Q: The target is a WhiB family transcriptional regulator from Bifidobacterium: MSGIGVCAQIAAKDPERADRMWGMVLGEDGEYSLDRPARAMGRQLCDQCPLRVDCLSRALVSPVRDNTIIGGLSYEERTILARRVAKAFDTASRRIHKLSQPAVRDWLAGHPEIIICAKDARHQMWRQKKQRREPVSAQGTLF

The starting binder is a 64-residue minibinder: QNEFSPLTKEEAIKFAKYLAKENGASEKVLEEVIKIIESYKDKKKILASTVTFYLHMALVEEDQ

This is the structural model for those sequences.
């Protein structure tokens, strides 16, 4: 059963709203910014999207932009996901574009938890980094 | 600069045609992307990355 992506439905009716939810906002002053409340809604809609795994698998093998929400993930989150998928396929993350998209899609479908983990990984990565690099204290073990 | 280049509708349509050719996208995929571009207000600039996103979205749906 193929679904229609919610972002496609919104873009067809209100493309500027889709820009706020998944992309960037161009202000009247010519400056670009993120509409963070709208992007939070866009993430939630992607989490319910029946095409989420297909969307992410294509974005992993054909990376196309830095700052959009794709499959509910930011660019940084997709970078973390790419590293984990590349490891599962025993390849370097810079070579993930050489993988078969259907193979990546099928693997992601079998490991849905990995997408959730990638969302948490910015925070977990900072925590793991902090744990491994406990402050080198002048511990006062001197006595 | 590249992905954040603001495009007119005409420029966005040209870019969509270029991207569709580079990705081997069907006429149906390209028509869907152009339909979205044309629904913007005439003076609204469209980011190059936005066009890439719509093509990505349409390709994902075609794969179904």

Where do they meet?

A: The binder's third helix lies across the target's Cys7, Trp22, Ile70 and the stretch from Leu51 to Ala59. Binder loops reach the target's Pro15, Glu16, Asp19, Met24 and Tyr32. All structures and binding effects here are computed, not measured. Each mutant is made from, and compared with, the best design so far, called the template.

Q: Are Y40I, K41V and H56E together deleterious to binding?

A: Yes, severely so in the prediction. The model finds no reliable pose. In the template, binder Tyr40 hydrogen-bonds to target Asp19, Lys41 grazes target Glu16, and His56 nestles among the target's Cys55, Arg58, Ala59 and Ile70. Burying an acid at 56 could be costly, but no swap is isolated.

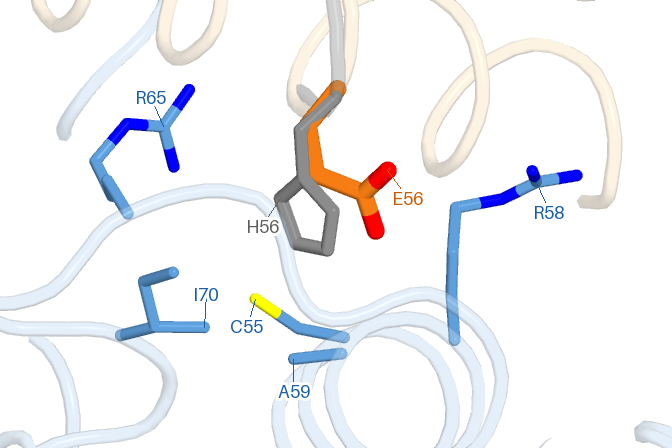
H56E laid onto the template's pose near target Cys55, Arg58, Ala59 and Ile70, with the old side chain gray, the new one orange and target residues blue. Dashes in these pictures mark polar contacts in a single prediction; the discussion ignores those that don't recur across predictions.

Q: Is the K41R mutant a better binder than the template?

A: No, they are predicted to be on par. Binder Arg41 forms a salt bridge with target Glu16, which the lysine only brushed. Water competes for exposed ion pairs, which may limit the gain.

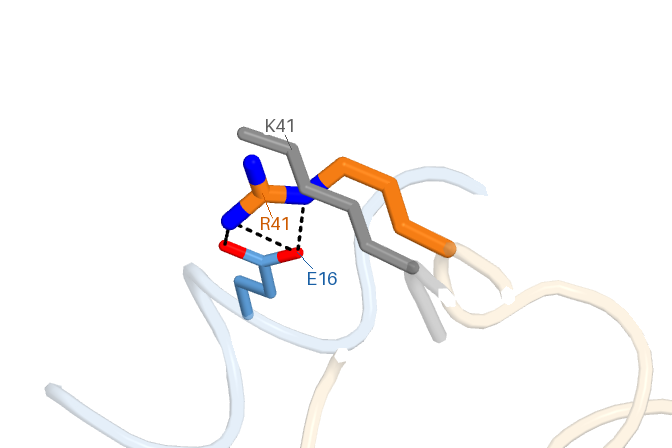
K41R beside target Glu16.

Q: Does E3D improve complementarity at the interface?

A: No, predicted binding is essentially unchanged. Binder Glu3 sits against the like-charged target Asp66, and the shorter aspartate pulls back to the fringe of Asp66 and Arg65. That repulsion seems to matter little.

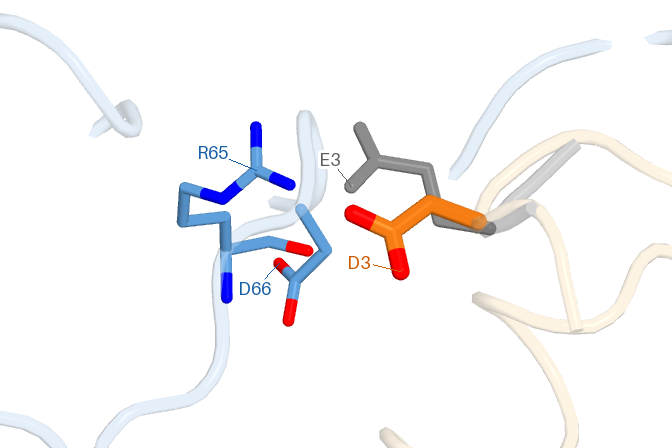
E3D near target Arg65 and Asp66.

Q: Is T50S deleterious?

A: No, it is predicted to be advantageous, and this mutant becomes the template. Binder Thr50, in the third helix, hardly reaches target Asp19, whereas Ser50 hydrogen-bonds to it. Shedding the methyl group probably frees the hydroxyl to face the carboxylate.

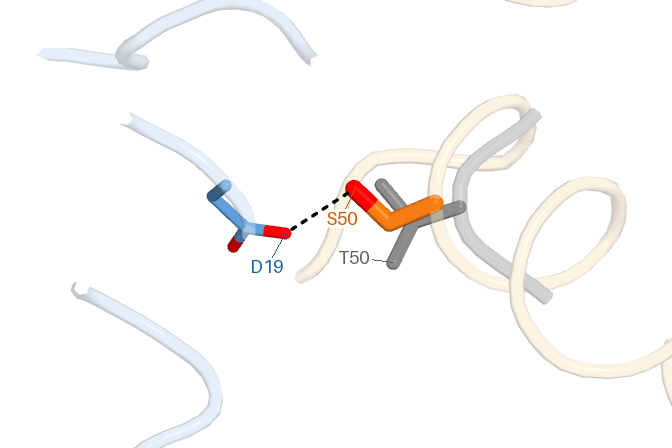
T50S beside target Asp19.

Q: Does a mutant with S5T, F53D and Q64L bind better?

A: No, it is a poorer binder in the model. Binder Phe53 rests on the target's Trp22 and Ile70. Asp53 leaves that hydrophobic patch and, although it hydrogen-bonds to target Thr68, comes close to the negative Asp66. This is a plausible cause, though not isolated. Binder Thr5 has no lasting contact, while Leu64 keeps target Leu51 and adds Gly3 and Asp54.

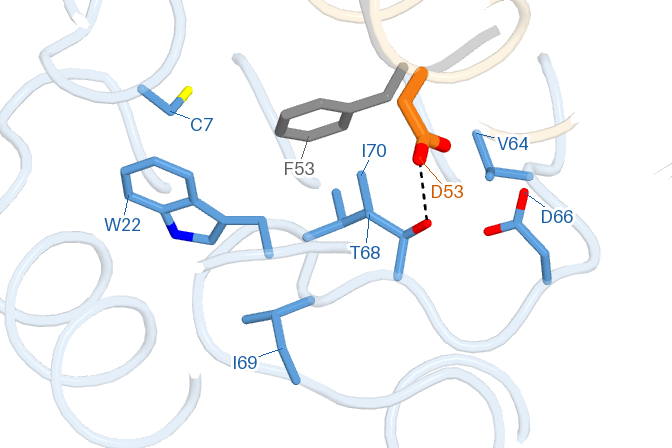
F53D among target Trp22, Asp66, Thr68 and Ile70.

Q: Does Y40L improve the fit?

A: No, computed binding stays about level. Binder Leu40 still lies on target Pro15 but gives up the tyrosine's contact with Glu16 and its hydrogen bond to Asp19. That bond appears dispensable here.

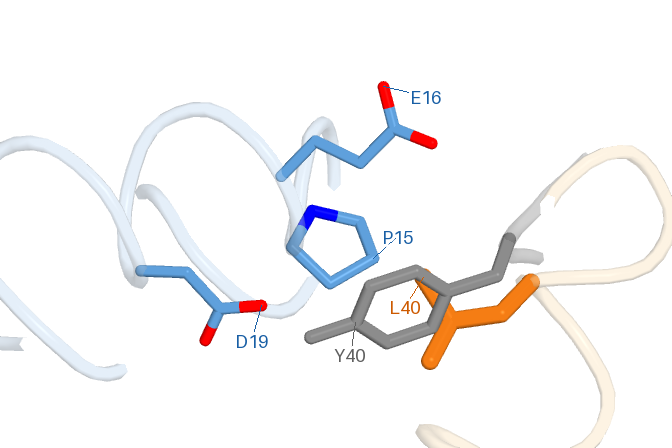
Y40L near target Pro15, Glu16 and Asp19.

Q: Do S5T, K35S and D63E together harm binding?

A: No, they are neutral in the prediction. Binder Glu63 keeps the aspartate's salt bridge with target Arg58 and hydrogen bond to Gln101. Binder position 5 still only skims target Tyr32, and position 35 has no steady contact with either side chain.

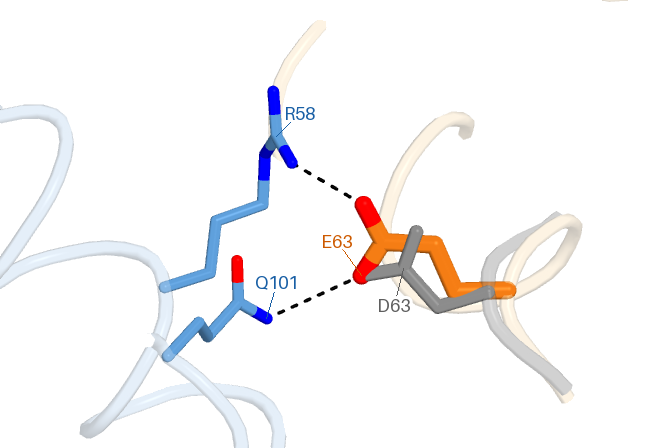
D63E with target Arg58 and Gln101.

Q: Is the mutant with F4N, K14E and D63E a better binder?

A: Yes, it is predicted to be better, and all three swaps enter the template. Binder Asn4 loses the phenylalanine's contact with target Met24 but keeps the packing and backbone hydrogen bond with Tyr32. Binder Glu14, in the first helix, stays off the target, and Glu63 keeps its partners. Elsewhere, binder Pro6 meets target Leu26 and binder Glu61 bonds to the backbone of target Ile4. The contacts do not reveal which swap helps.

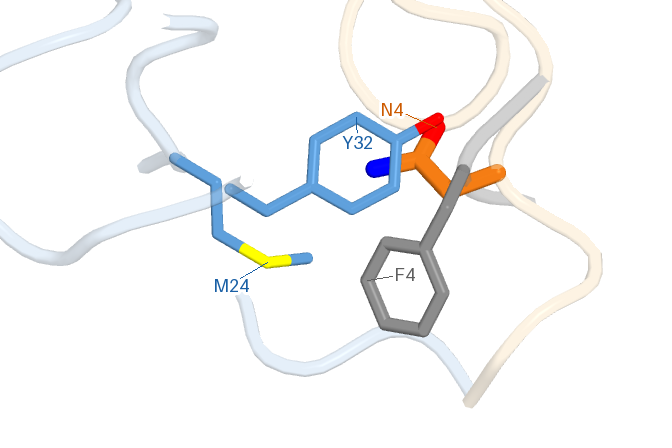
F4N near target Met24 and Tyr32.

Q: Does M57I improve complementarity?

A: No, modelled binding is much the same. Binder Ile57 still covers the target's Cys7 and Ala8, though it loses Ala11. Either hydrophobic side chain seems adequate against these small residues.

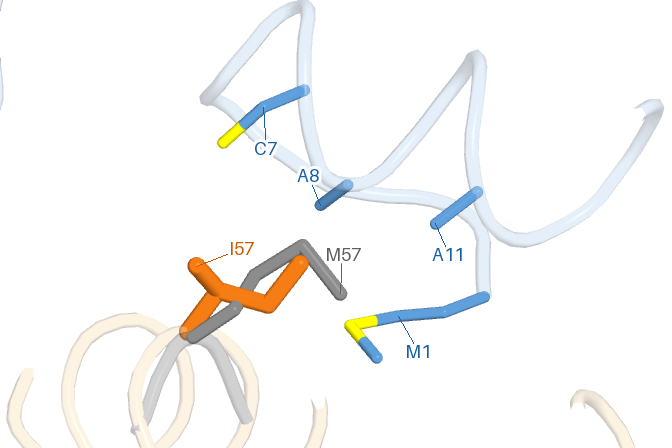
M57I facing target Cys7, Ala8 and Ala11.

Q: Is the combination of S39D, M57D and E61T deleterious?

A: Yes, the predicted loss is large. Binder Asp57 puts a charge on a nonpolar surface and keeps only target Ala8. Binder Thr61 loses the glutamate's hydrogen bonds to the backbone of target Ile4 and Gly5. Either could hurt, and binder Asp39, now against target Pro15, may contribute.

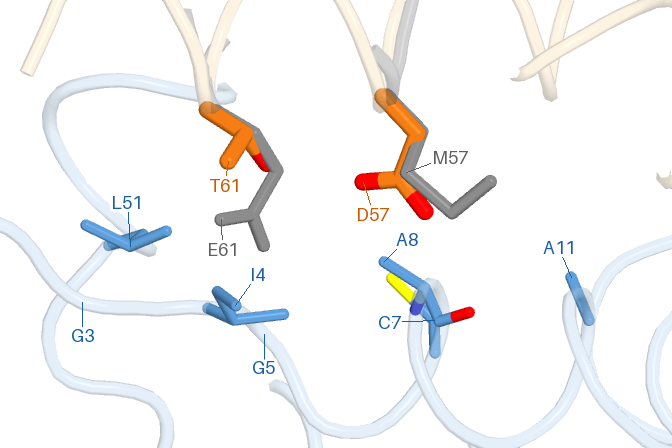
E61T and M57D near target Ile4, Gly5, Cys7, Ala8 and Ala11.

Q: Does S5T alone make a better binder?

A: No, the two are expected to bind about equally. Binder Ser5 sits in a loop at the edge of target Tyr32, and Thr5 makes no consistent contact, so there is little to lose.

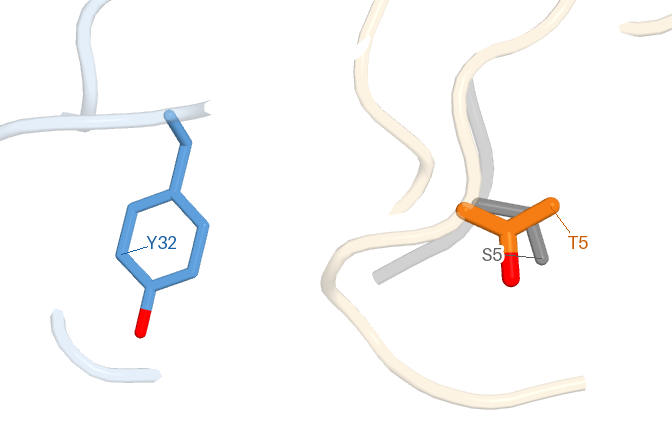
S5T near target Tyr32.

Q: Do S50Y, Y54K and E63Q improve the interface?

A: No, predicted binding worsens sharply. Binder Tyr50 leans on target Asp19 without the serine's hydrogen bond. Binder Lys54 forms a salt bridge with Asp19 but loses the tyrosine's packing on target Ala11 and bond to the Pro15 backbone. Uncharged binder Gln63 loses the links to target Arg58 and Gln101. The new ion pair apparently cannot offset the combined losses.

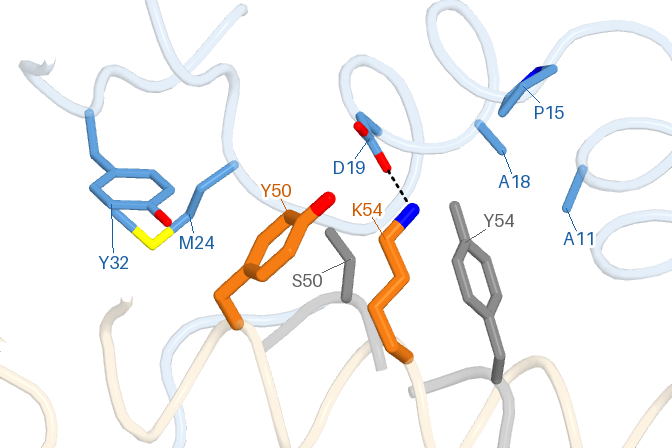
Y54K and S50Y near target Ala11, Pro15 and Asp19.

Q: Are F53Y, E63D and Q64R harmful together?

A: Yes, they are deleterious in the model. Binder Tyr53 keeps the target's Trp22 and Ile70 and hydrogen-bonds to the Ile69 backbone, but loses Cys7. Binder Arg64 keeps target Leu51 but loses Ile4, while Asp63 preserves the glutamate's bonds. The hydroxyl at 53 may fit the hydrophobic patch poorly, though the blame cannot be assigned.

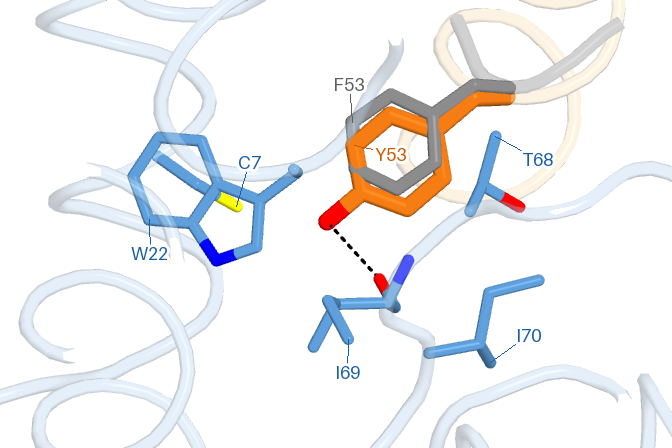
F53Y among target Cys7, Trp22, Ile69 and Ile70.

Q: Is the V60H mutant a better binder?

A: No, it is predicted to be far poorer. Binder Val60 fits among the target's Leu51, Asp54, Cys55 and Arg58, and with histidine there the complex has no dependable pose. The larger, more polar ring probably does not fit this recess.

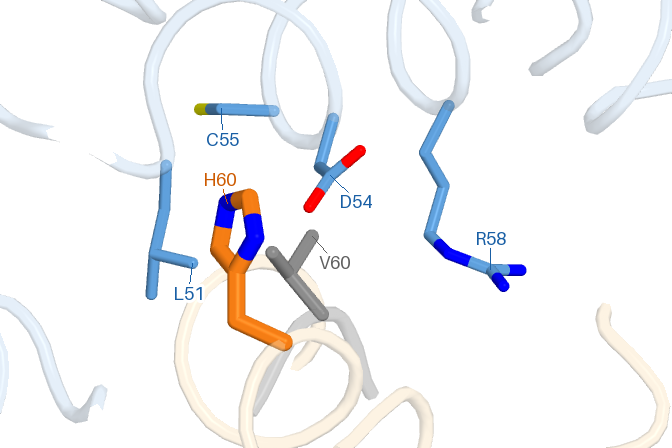
V60H among target Leu51, Asp54, Cys55 and Arg58.

Q: Do K41R, S49K and Y54F improve complementarity?

A: Yes, predicted binding improves, and this mutant becomes the template. Binder Arg41 forms a salt bridge with target Glu16. Binder Lys49 keeps the serine's contact with target Asp66, reaches Met24 and hydrogen-bonds to Asn67. Binder Phe54 stays on target Ala11 while giving up the hydrogen bonds to Pro15 and Asp19, so the ring may matter more than the hydroxyl. K41R alone was neutral on the starting design, which points toward the other swaps or the combination.

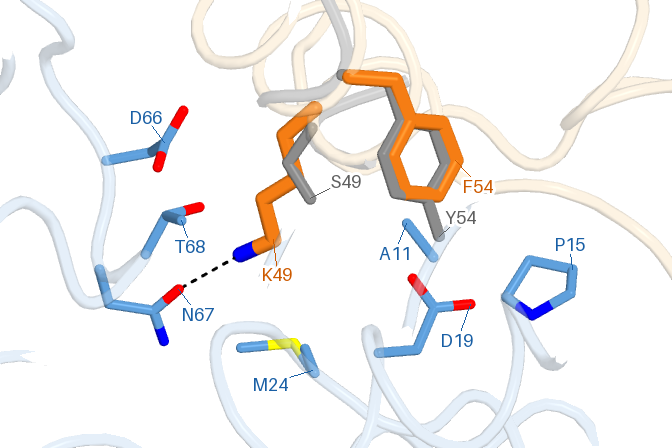
Y54F and S49K near target Ala11, Asp19, Met24, Asp66 and Asn67.

Q: Is E63Y deleterious?

A: Yes, the model expects weaker binding. Binder Tyr63 loses the salt bridge with target Arg58 and the hydrogen bond to Gln101, and merely skirts Gln101, Pro102 and Arg105. This single swap suggests that an acid earns its place here.

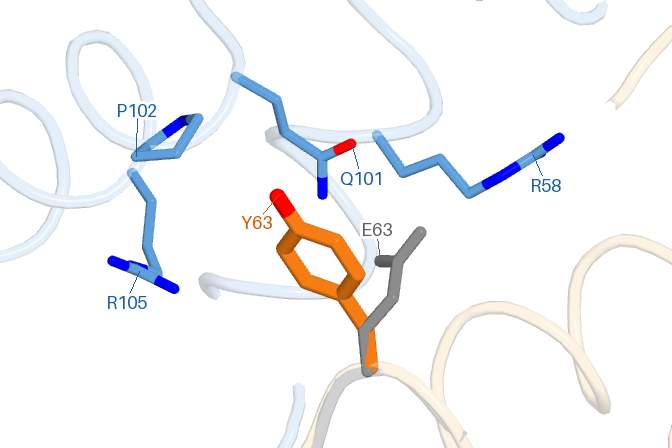
E63Y near target Arg58, Gln101, Pro102 and Arg105.

Q: Does a mutant with N4D, S39I and A58L bind better?

A: No, it is computed to be poorer. Binder Ile39, in the second helix, gains packing on the target's Ala12, Lys13 and Pro15. However, binder Asp4 keeps only its backbone bond to target Tyr32, binder Leu58 loses the alanine's contact with target Met1, and binder Lys49 releases target Asn67. These losses may outweigh the added packing, but no swap is singled out.

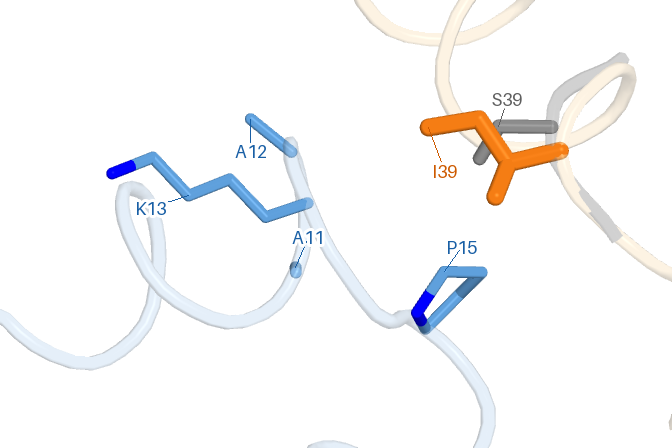
S39I near target Ala12, Lys13 and Pro15.

Q: Do Y40R, R41M and K44V improve the fit?

A: No, predicted binding falls steeply, and no trustworthy pose emerges. In the template, binder Tyr40 covers target Pro15, Arg41 pairs with target Glu16, and Lys44 touches Glu16 and bonds to the target's Leu26 backbone. Changing all three may unseat the loop, but their separate roles are unresolved.

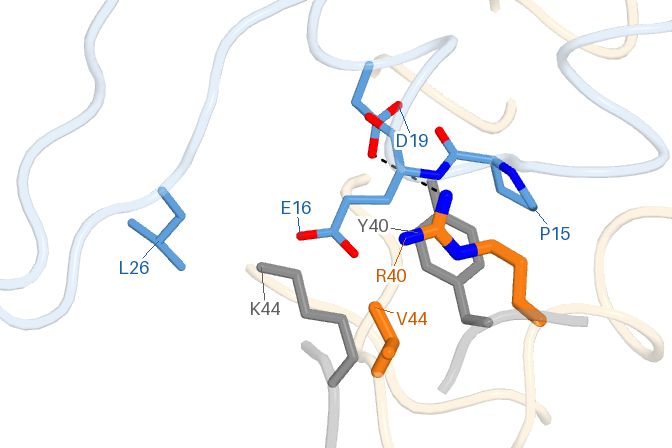
Y40R and K44V near target Pro15, Glu16, Asp19 and Leu26.

Q: Which design is best overall?

A: The one carrying F4N, K14E, K41R, S49K, T50S, Y54F and D63E. It has a confidently modelled interface and is predicted to bind far better than the start: QNENSPLTKEEAIEFAKYLAKENGASEKVLEEVIKIIESYRDKKKILAKSVTFFLHMALVEEEQ

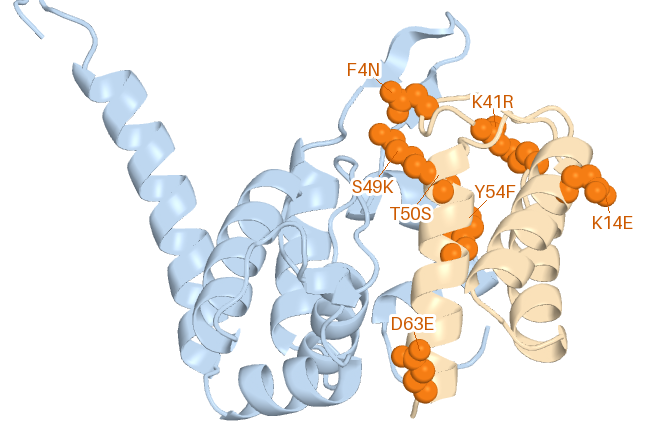
The final complex, with the target pale blue, the binder pale orange and the side chains that differ from the start as orange spheres.

Q: What does this target want from a binder?

A: The predictions favor a largely nonpolar face on the third helix: Phe53 on target Trp22 and Ile70, a ring at 54 on target Ala11, methionine or isoleucine at 57 on target Cys7 and Ala8, and compact Val60 beside target Leu51. Around that face, they favor serine at 50 for target Asp19 and an acid at 63 for target Arg58 and Gln101. Single swaps support the choices at 50, 57, 60 and 63 most directly.

The best design also keeps His56 against target Ile70, Glu61 on the backbone of target Ile4 and Gly5, and Lys49 reaching target Asn67. One binder loop offers tyrosine at 40 to target Pro15, where leucine also served, and basic residues at 41 and 44 to target Glu16. Binder positions 3 and 5 tolerate conservative swaps.

The predictions argue against histidine at 60 and against losing the acid at 63. Less certainly, because the evidence comes from combined swaps, they argue against charges at 53, 54, 56 or 57 and against rewriting the loop from 40 to 44 all at once.